Designing a minibinder against a bacterial type IV restriction endonuclease Mrr domain protein

The chemical problem at this site is to satisfy an exposed strand edge, whose backbone needs hydrogen-bond partners, while covering nonpolar side chains that lie among charged ones. Our target is a bacterial restriction endonuclease type IV Mrr domain-containing protein, possibly just one domain of it, and the binder is a 79-residue miniprotein. All structures and binding effects here are computed, not measured.

Target sequence: MRSKNRGKRGKEWANYEEVARYVLQQLGKRFGLAEVEGKQKVSGRQSGTEWEIDAKGVREADSSIILVECRRCKRRLNQEALAAVAYQIIDSGAAGGITVSPLPFQKGAVKVAKAGRIEHVQLRPESTREQWIAEIGKVTHIGITETVGVTMHDSFQITVLDGEGNVVERRAD

Starting binder: EYILFLLLNGQSRRVLRRAARAIAEIADNHGARRLAVYTTIETQAKLDFFADALRRQGFDVRVKQLGPRFYKFTLIKRQ

Backbone model:
């Protein structure tokens, strides 16, 4: 089934959030997600923060979750935007995440996404179904986020990324 | 620029000082002059304490709030 031309006003933007759900459904089929749920809040296991997300997938095998954030922005997402997503993944105990946005990431965001196991699905409001399938096909895995060592009081963990976005150290103390 | 994700379990003064020291060691080991540290901080008092602990490790420190209890610390190593 192929999308029609999206020249219609307002309909393009209304459909953007449907694309996020569709992306998760397609990836869910590939990666064994038992449930695909819409917009909700997830609790931070360490921070107590309630993180608002656009969609959630739950893996059947181990109940791990995949977070989806849809950022309908006319600007390229920066390091801070992706750091927020990466931290949400770690804090909530999610296995990984997907960010759907229309433009390429800025360089700082690319390195955070790489280290944070955040897949980018680049979709413009006028994207065709074939373009969606191609972008989704680029996703080869959804990362597994390590469970934070929350059973030990007065401890910390640090993940260190270099200037190219490589994880060069993990420290626990 | 190096990027650090700091996950704290408990935010006592002791743990914040230990984290600040660990960050300084990481900076030295990697020759990093500029770092961005992302973490959650529970209260303003702990935020101020952690920023001061980082300054005592030889950093110029700038703090930006990115969300509820979520912060970016930009660290530049002083000579």
């Amino acid at each position: 089934m192929r999308s029609k031309n999206r020249g219609k006003r307002g309909k393009e933007w209304a459909n953007y959030e449907e694309v996020a759900r569709y992306v998760l459904q397609q990836l869910g089929k590939r990666f064994g997600l038992a449930e695909v749920e819409g917009k909700q809040k997830v609790s931070g296991r360490q921070s107590g923060t309630e993180w608002e997300i656009d969609a959630k997938g739950v893996r059947e095998a181990d109940s791990s979750i995949i977070l989806v954030e849809c950022r309908r922005c006319k600007r390229r997402l920066n390091q801070e935007a992706l750091a927020a997503v990466a931290y949400q993944i770690i804090d909530s105990g999610a296995a990984g995440g997907i960010t759907v946005s229309p433009l390429p990431f800025q360089k700082g965001a690319v390195k955070v996404a790489k280290a944070g196991r955040i897949e980018h699905v680049q979709l413009r409001p006028e994207s065709t179904r074939e373009q969606w399938i191609a972008e989704i096909g680029k996703v080869t895995h959804i990362g597994i986020t390590e469970t934070v060592g929350v059973t030990m009081h007065d401890s910390f963990q640090i993940t260190v990324l270099d200037g190219e976005g490589n994880v060069v150290e993990r420290r626990a103390d | 620029e190096y990027i650090l994700f700091l996950l704290l379990n408990g935010q006592s003064r002791r743990v914040l000082r230990r984290a600040a020291r660990a960050i300084a060691e990481i900076a030295d080991n990697h020759g990093a002059r500029r770092l961005a540290v992302y973490t959650t901080i529970e209260t303003q008092a702990k935020l101020d304490f952690f920023a001061d602990a980082l300054r005592r490790q030889g950093f110029d420190v700038r703090v930006k709030q990115l969300g509820p209890r979520f912060y970016k610390f930009t660290l530049i190593k002083r000579q």

In the starting model, the binder's first strand pairs with the target strand running from S155 to L161. The binder's first helix covers target F156, I158 and V160, and its other strands face a target helix carrying Q79, E80 and Y87. Each candidate is made from the incumbent, the best design so far, and compared with it. Substitutions always refer to the binder.

Candidate 1 is L6E/I26V, and predicted binding is far weaker. In the incumbent, L6 on the first strand packs against target F156 and I158, while I26 on the first helix touches target I158, V160 and R171. The variant has no reliable docked model. Putting a carboxylate into a greasy patch is a plausible cause, but shortening I26 could also matter. Neither substitution is kept.

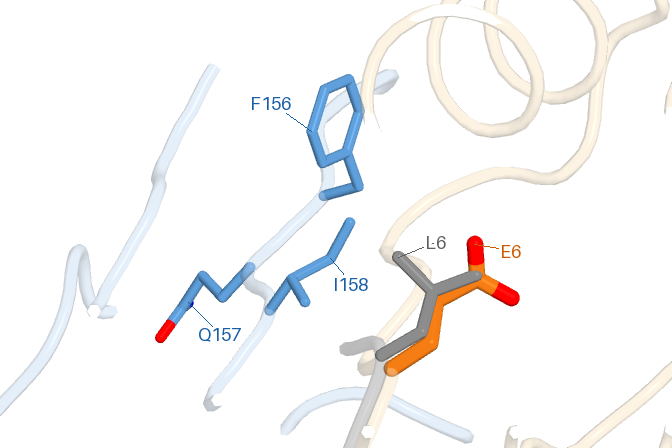
L6E beside target F156, Q157 and I158, with the old side chain gray, the new one orange and target residues blue. The close-ups each come from a single predicted structure, whose polar contacts are dashed; only those that persist from model to model count as bonds in the text.

Candidate 2 tests N9R, and predicted binding improves. At the end of the first strand, N9 touches target V150 and hydrogen-bonds to the backbone of target M152. Arginine gives up both contacts but keeps the backbone pairing with target D154 and S155. Elsewhere, binder L7 gains target D91 and binder Y38 gains target E80, while binder T40 loses target S47. These exchanges do not clearly explain the gain. The N9R design becomes the incumbent.

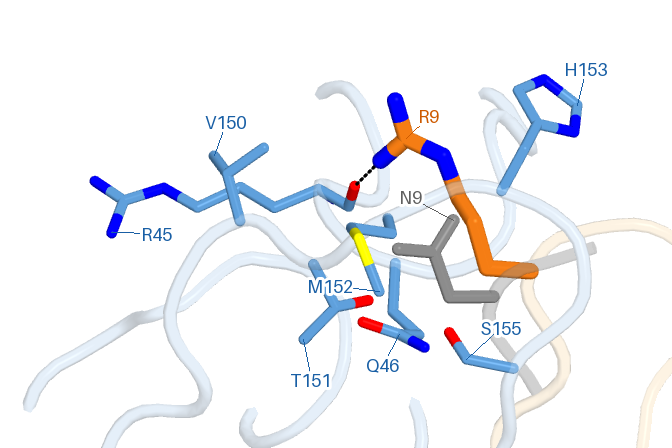
N9R near target V150, M152, H153 and S155.

In candidate 3, the V15N variant, the binder's modelled hold on the target is weaker. V15, in the first helix, rests against target D154. Asparagine keeps that contact, adds packing against target S155 and hydrogen-bonds to its backbone. An amide has to shed water to make such a bond, so it may gain little, but the contacts alone do not account for the decline. V15 stays.

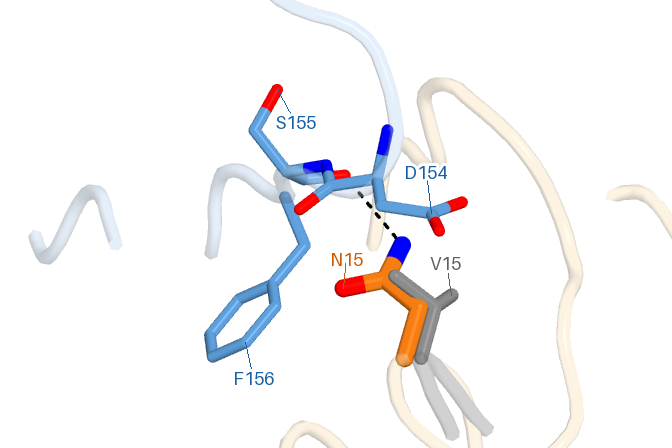
V15N with target D154, S155 and F156.

Binding after R9L/I26V, candidate 4, is predicted to be far weaker. No dependable complex emerges to compare with the incumbent, where R9 pairs with target D154 and S155 and I26 covers nonpolar target surface. Leucine may suit the polar surroundings of position 9 poorly. However, I26V also appears in candidate 1, which makes it a suspect without isolating it. Both are dropped.

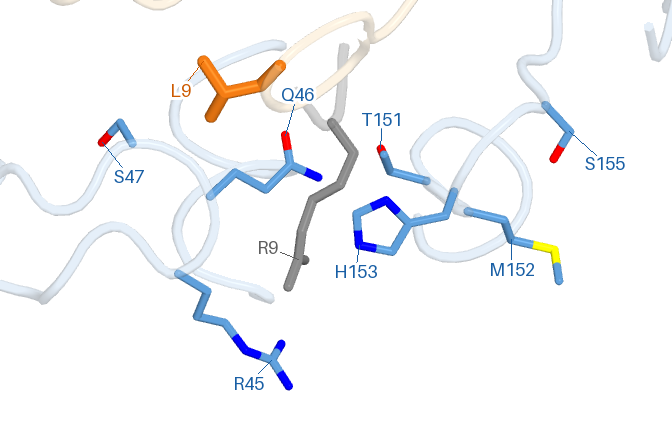
R9L near target M152, H153 and S155.

For candidate 5, F5N/K72L, computed binding worsens. F5, on the first strand, lies across target A83, A86, Y87, I90, T159 and L161, and K72, on the fourth strand, forms a salt bridge with target E80. The binder shifts: N5 keeps its backbone bond to target T159 but now touches target F31 and H141, and L72 finds no stable partner. Contacts with target Q79 and Y87 are lost as well. The aromatic ring and the salt bridge may both help seat the binder against the target helix. The incumbent stands.

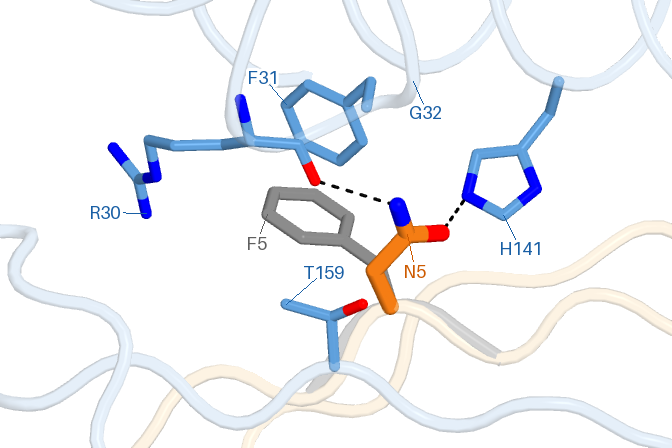
F5N, with the old binder overlaid on the new pose, near target F31, H141 and T159.

In candidate 6, E25D/L66E, the predicted hold is far weaker. On the first helix, D25 preserves the salt bridge that E25 makes with target R171. On the third strand, L66 packs against target E80, and glutamate there brings two negative charges together. Binder K64 also loses its salt bridge to that same E80. Repulsion is the likelier explanation, although the substitutions are only tested together. Neither is carried forward.

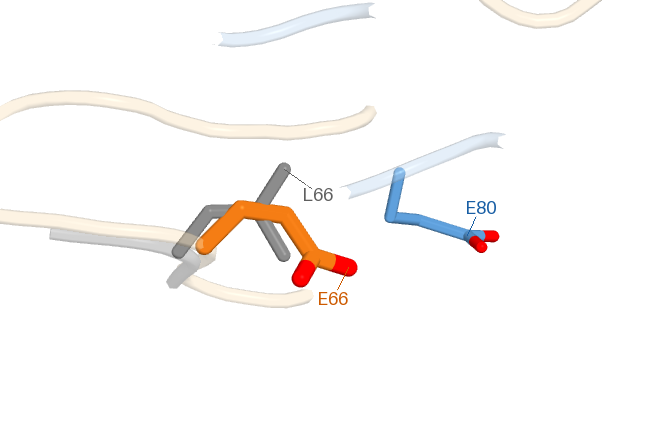
L66E next to target E80.

Binding after A19K/K64G, candidate 7, is expected to be far weaker. A19, in the first helix, sits against target F156, and K64, on the third strand, pairs with target E80. The variant cannot be placed with confidence. Lysine could crowd a spot suited to a methyl group, while glycine removes a salt bridge and tends to loosen a strand. Either might be responsible, and the incumbent stays.

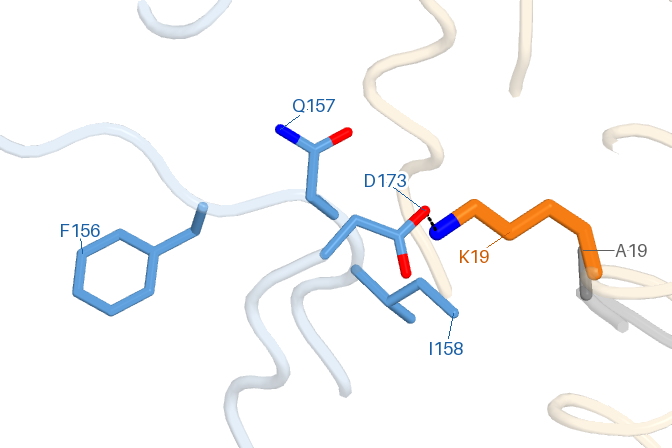
A19K near target F156, I158 and D173.

Candidate 8 changes only F70I, and modelled binding worsens. F70, on the fourth strand, packs against target W51, A84 and Y87. With isoleucine the binder moves, so that position 70 meets target E135 and binder F5 leaves target A83 for target F31, I133 and G137. Both side chains are hydrophobic, which suggests that the ring's size and flat shape help fix the orientation. F70 is retained.

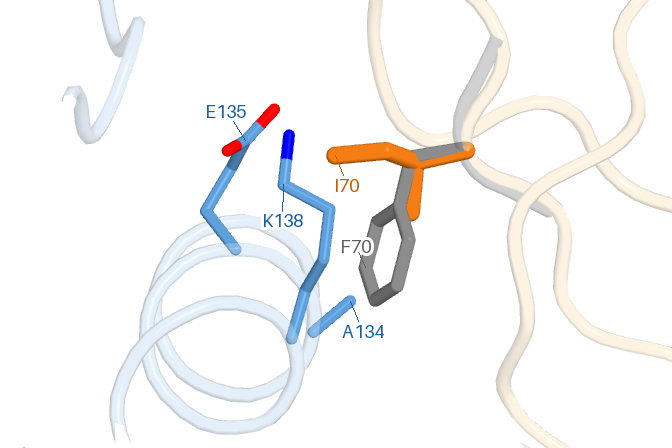
F70I, with the old binder overlaid on the new pose, near target A134, E135 and K138.

In candidate 9, the L8M variant, the computed hold is stronger. L8, on the first strand, only grazes target Q46, S47, S155 and F156. Methionine packs properly against target F156, and neighbouring binder R9 picks up target M152. The longer, unbranched side chain probably reaches the ring more easily. This is the new incumbent, carrying L8M/N9R.

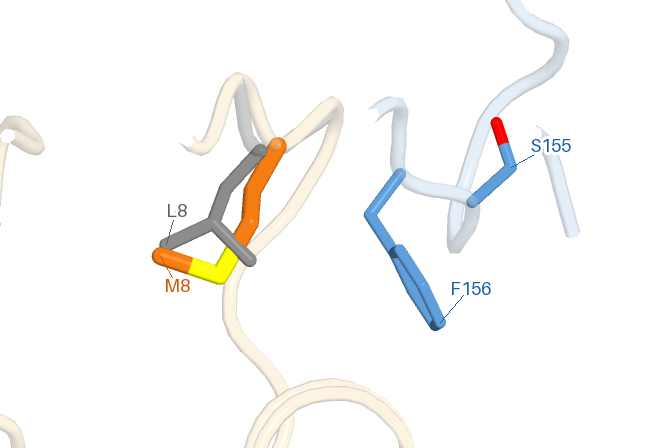
L8M beside target S155 and F156.

Candidate 10 returns to V15N, now on that background, and binding is predicted to be weaker. Asparagine again adds target S155 packing and a bond to its backbone to valine's contact with target D154. Binder S12 gains a hydrogen bond to target D154, and binder R18 gains packing with target F156 and D173. The added contacts leave the loss unexplained, so counting them would mislead. V15 stays.

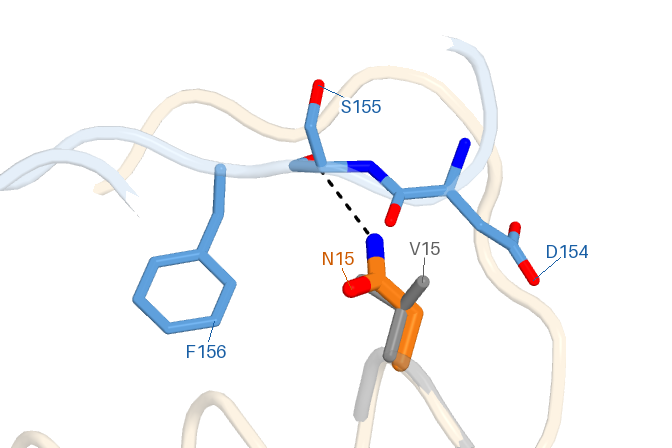
V15N on the L8M/N9R background, with target D154, S155 and F156.

Candidate 11 is Y38R, and predicted binding worsens sharply. Y38, on the second strand, hydrogen-bonds to target Q79 and packs against target E80 and A83. Arginine makes no lasting contact, despite the acid available there. Binder E1 and I3 also lose target Q79, and I3 loses its packing on target L161. Tyrosine's rigid ring with a polar tip seems to support this whole corner, and it is kept.

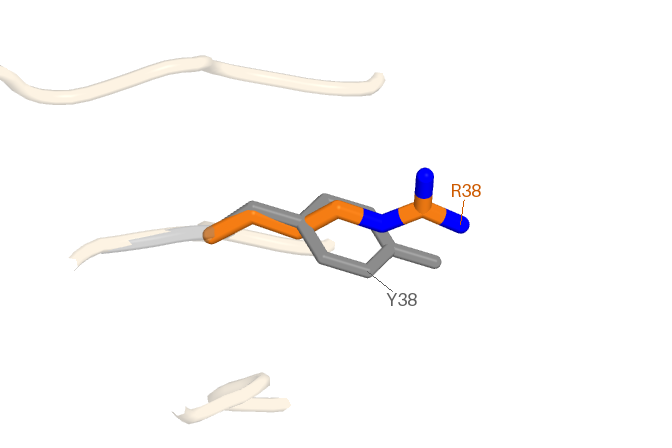
Y38R, with the old binder overlaid on the new pose and no target residue near enough to draw.

In candidate 12, E1S, the modelled hold is about the same. The terminal E1 hydrogen-bonds to target Q79, whereas serine merely brushes target D162 and G163. That bond therefore looks dispensable, as is common at a mobile chain end. The incumbent keeps E1.

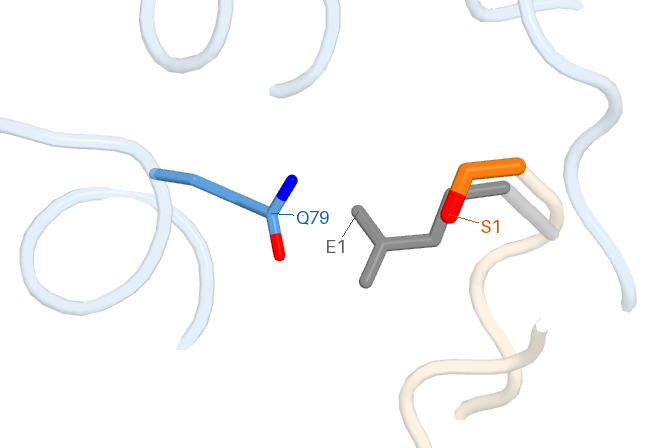
E1S near target Q79.

Binding after V15N/F73L, candidate 13, is computed to be weaker. N15 makes the same contacts with target D154 and S155 as before, and position 73, on the fourth strand, has no consistent target contact with either side chain. Binder S12 again bonds to target D154, while binder R9 loses target M152. V15N alone already weakens the prediction, so there is no need to blame F73L. Both are discarded.

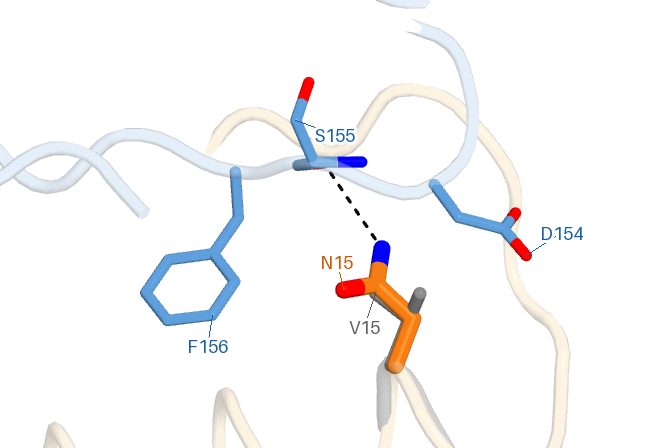
V15N in the V15N/F73L variant, with target D154, S155 and F156.

Candidate 14 combines S12D/V15N, and predicted binding improves. S12, in the loop before the first helix, lightly touches target D154, whereas D12 has no regular partner. N15 bonds to the backbone of target S155 and packs against that residue, but leaves target D154. Binder R9 trades its pairing with target D154 for a bond to the target M152 backbone. Binder A22 gains target R171, and binder F70 loses target W51.

Since V15N alone does worse on this same incumbent, adding S12D makes the difference. Perhaps the aspartate pushes away from target D154 and lets the region settle into an arrangement that suits asparagine. S12D is never tested alone, and the pair enters the incumbent together.

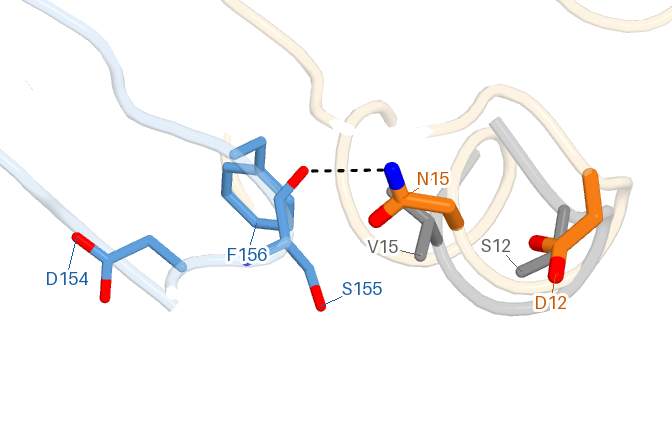
S12D/V15N with target D154, S155 and F156.

In candidate 15, Y2V/I3F, the expected hold is far weaker. At the start of the first strand, Y2 lies against target D162, and I3 packs against target Q79 and L161 while pairing with the L161 backbone. No trustworthy pose is found for the variant. Phenylalanine may be too bulky between the target's helix and strand, though losing the ring at position 2 could contribute. Neither is kept.

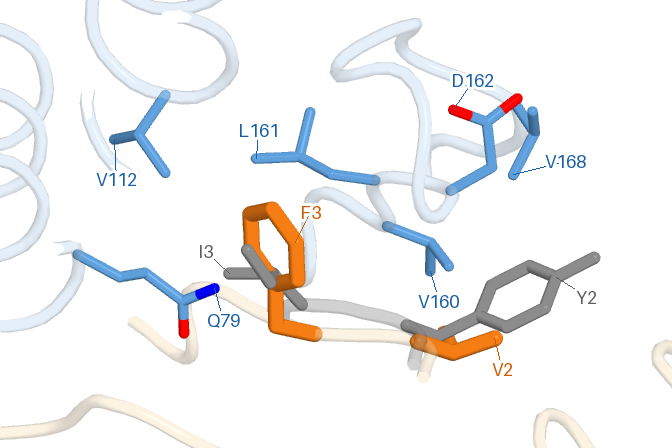
Y2V/I3F near target Q79, V160, L161 and D162.

Binding after Y2W/L4F, candidate 16, is predicted to be about the same. W2 keeps tyrosine's contact with target D162 and adds target V160, while F4 covers target I158 and V160 just as leucine does. Binder A22 loses target R171. This face of the strand apparently accepts larger rings without rewarding them, so the incumbent remains.

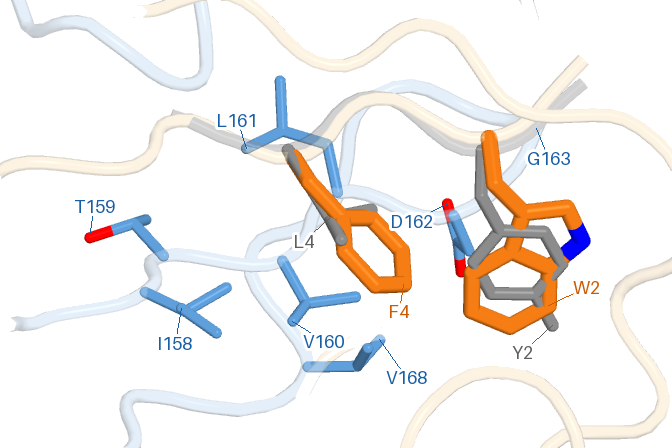
Y2W/L4F beside target I158, V160 and D162.

The best design overall is candidate 14, carrying L8M/N9R/S12D/V15N. Its modelled interface is confident, and it is predicted to bind far better than the start.

Final binder: EYILFLLMRGQDRRNLRRAARAIAEIADNHGARRLAVYTTIETQAKLDFFADALRRQGFDVRVKQLGPRFYKFTLIKRQ

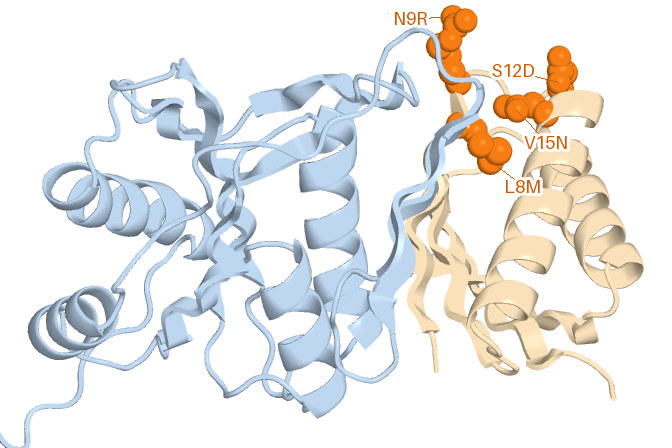
The whole final complex, with the target pale blue, the binder pale orange and side chains that differ from the start as orange spheres.

For this target, the predictions favor a binder strand paired along target S155 to L161, with nonpolar residues on both faces. Binder I3, F5 and L7 face the target helix, while L4, L6 and M8, together with helical A19, A22 and I26, cover target F156, I158 and V160. Single substitutions support methionine at binder position 8, arginine at 9, tyrosine at 38 and phenylalanine at 70. Asparagine at 15 is favored only with aspartate at 12. The best model also keeps binder K64 and K72 against target E80, E25 against target R171, and R18 against target D173.

The predictions argue against replacing the rings at binder positions 38 and 70. Less certainly, because these changes come in pairs, they discourage an acid near target E80, removing the lysines facing it, polar residues at binder positions 5, 6 or 19, extra bulk at 3, and a shorter side chain at 26. Binder positions 1, 2 and 4 look more forgiving, at least toward serine at the first and large aromatics at the other two.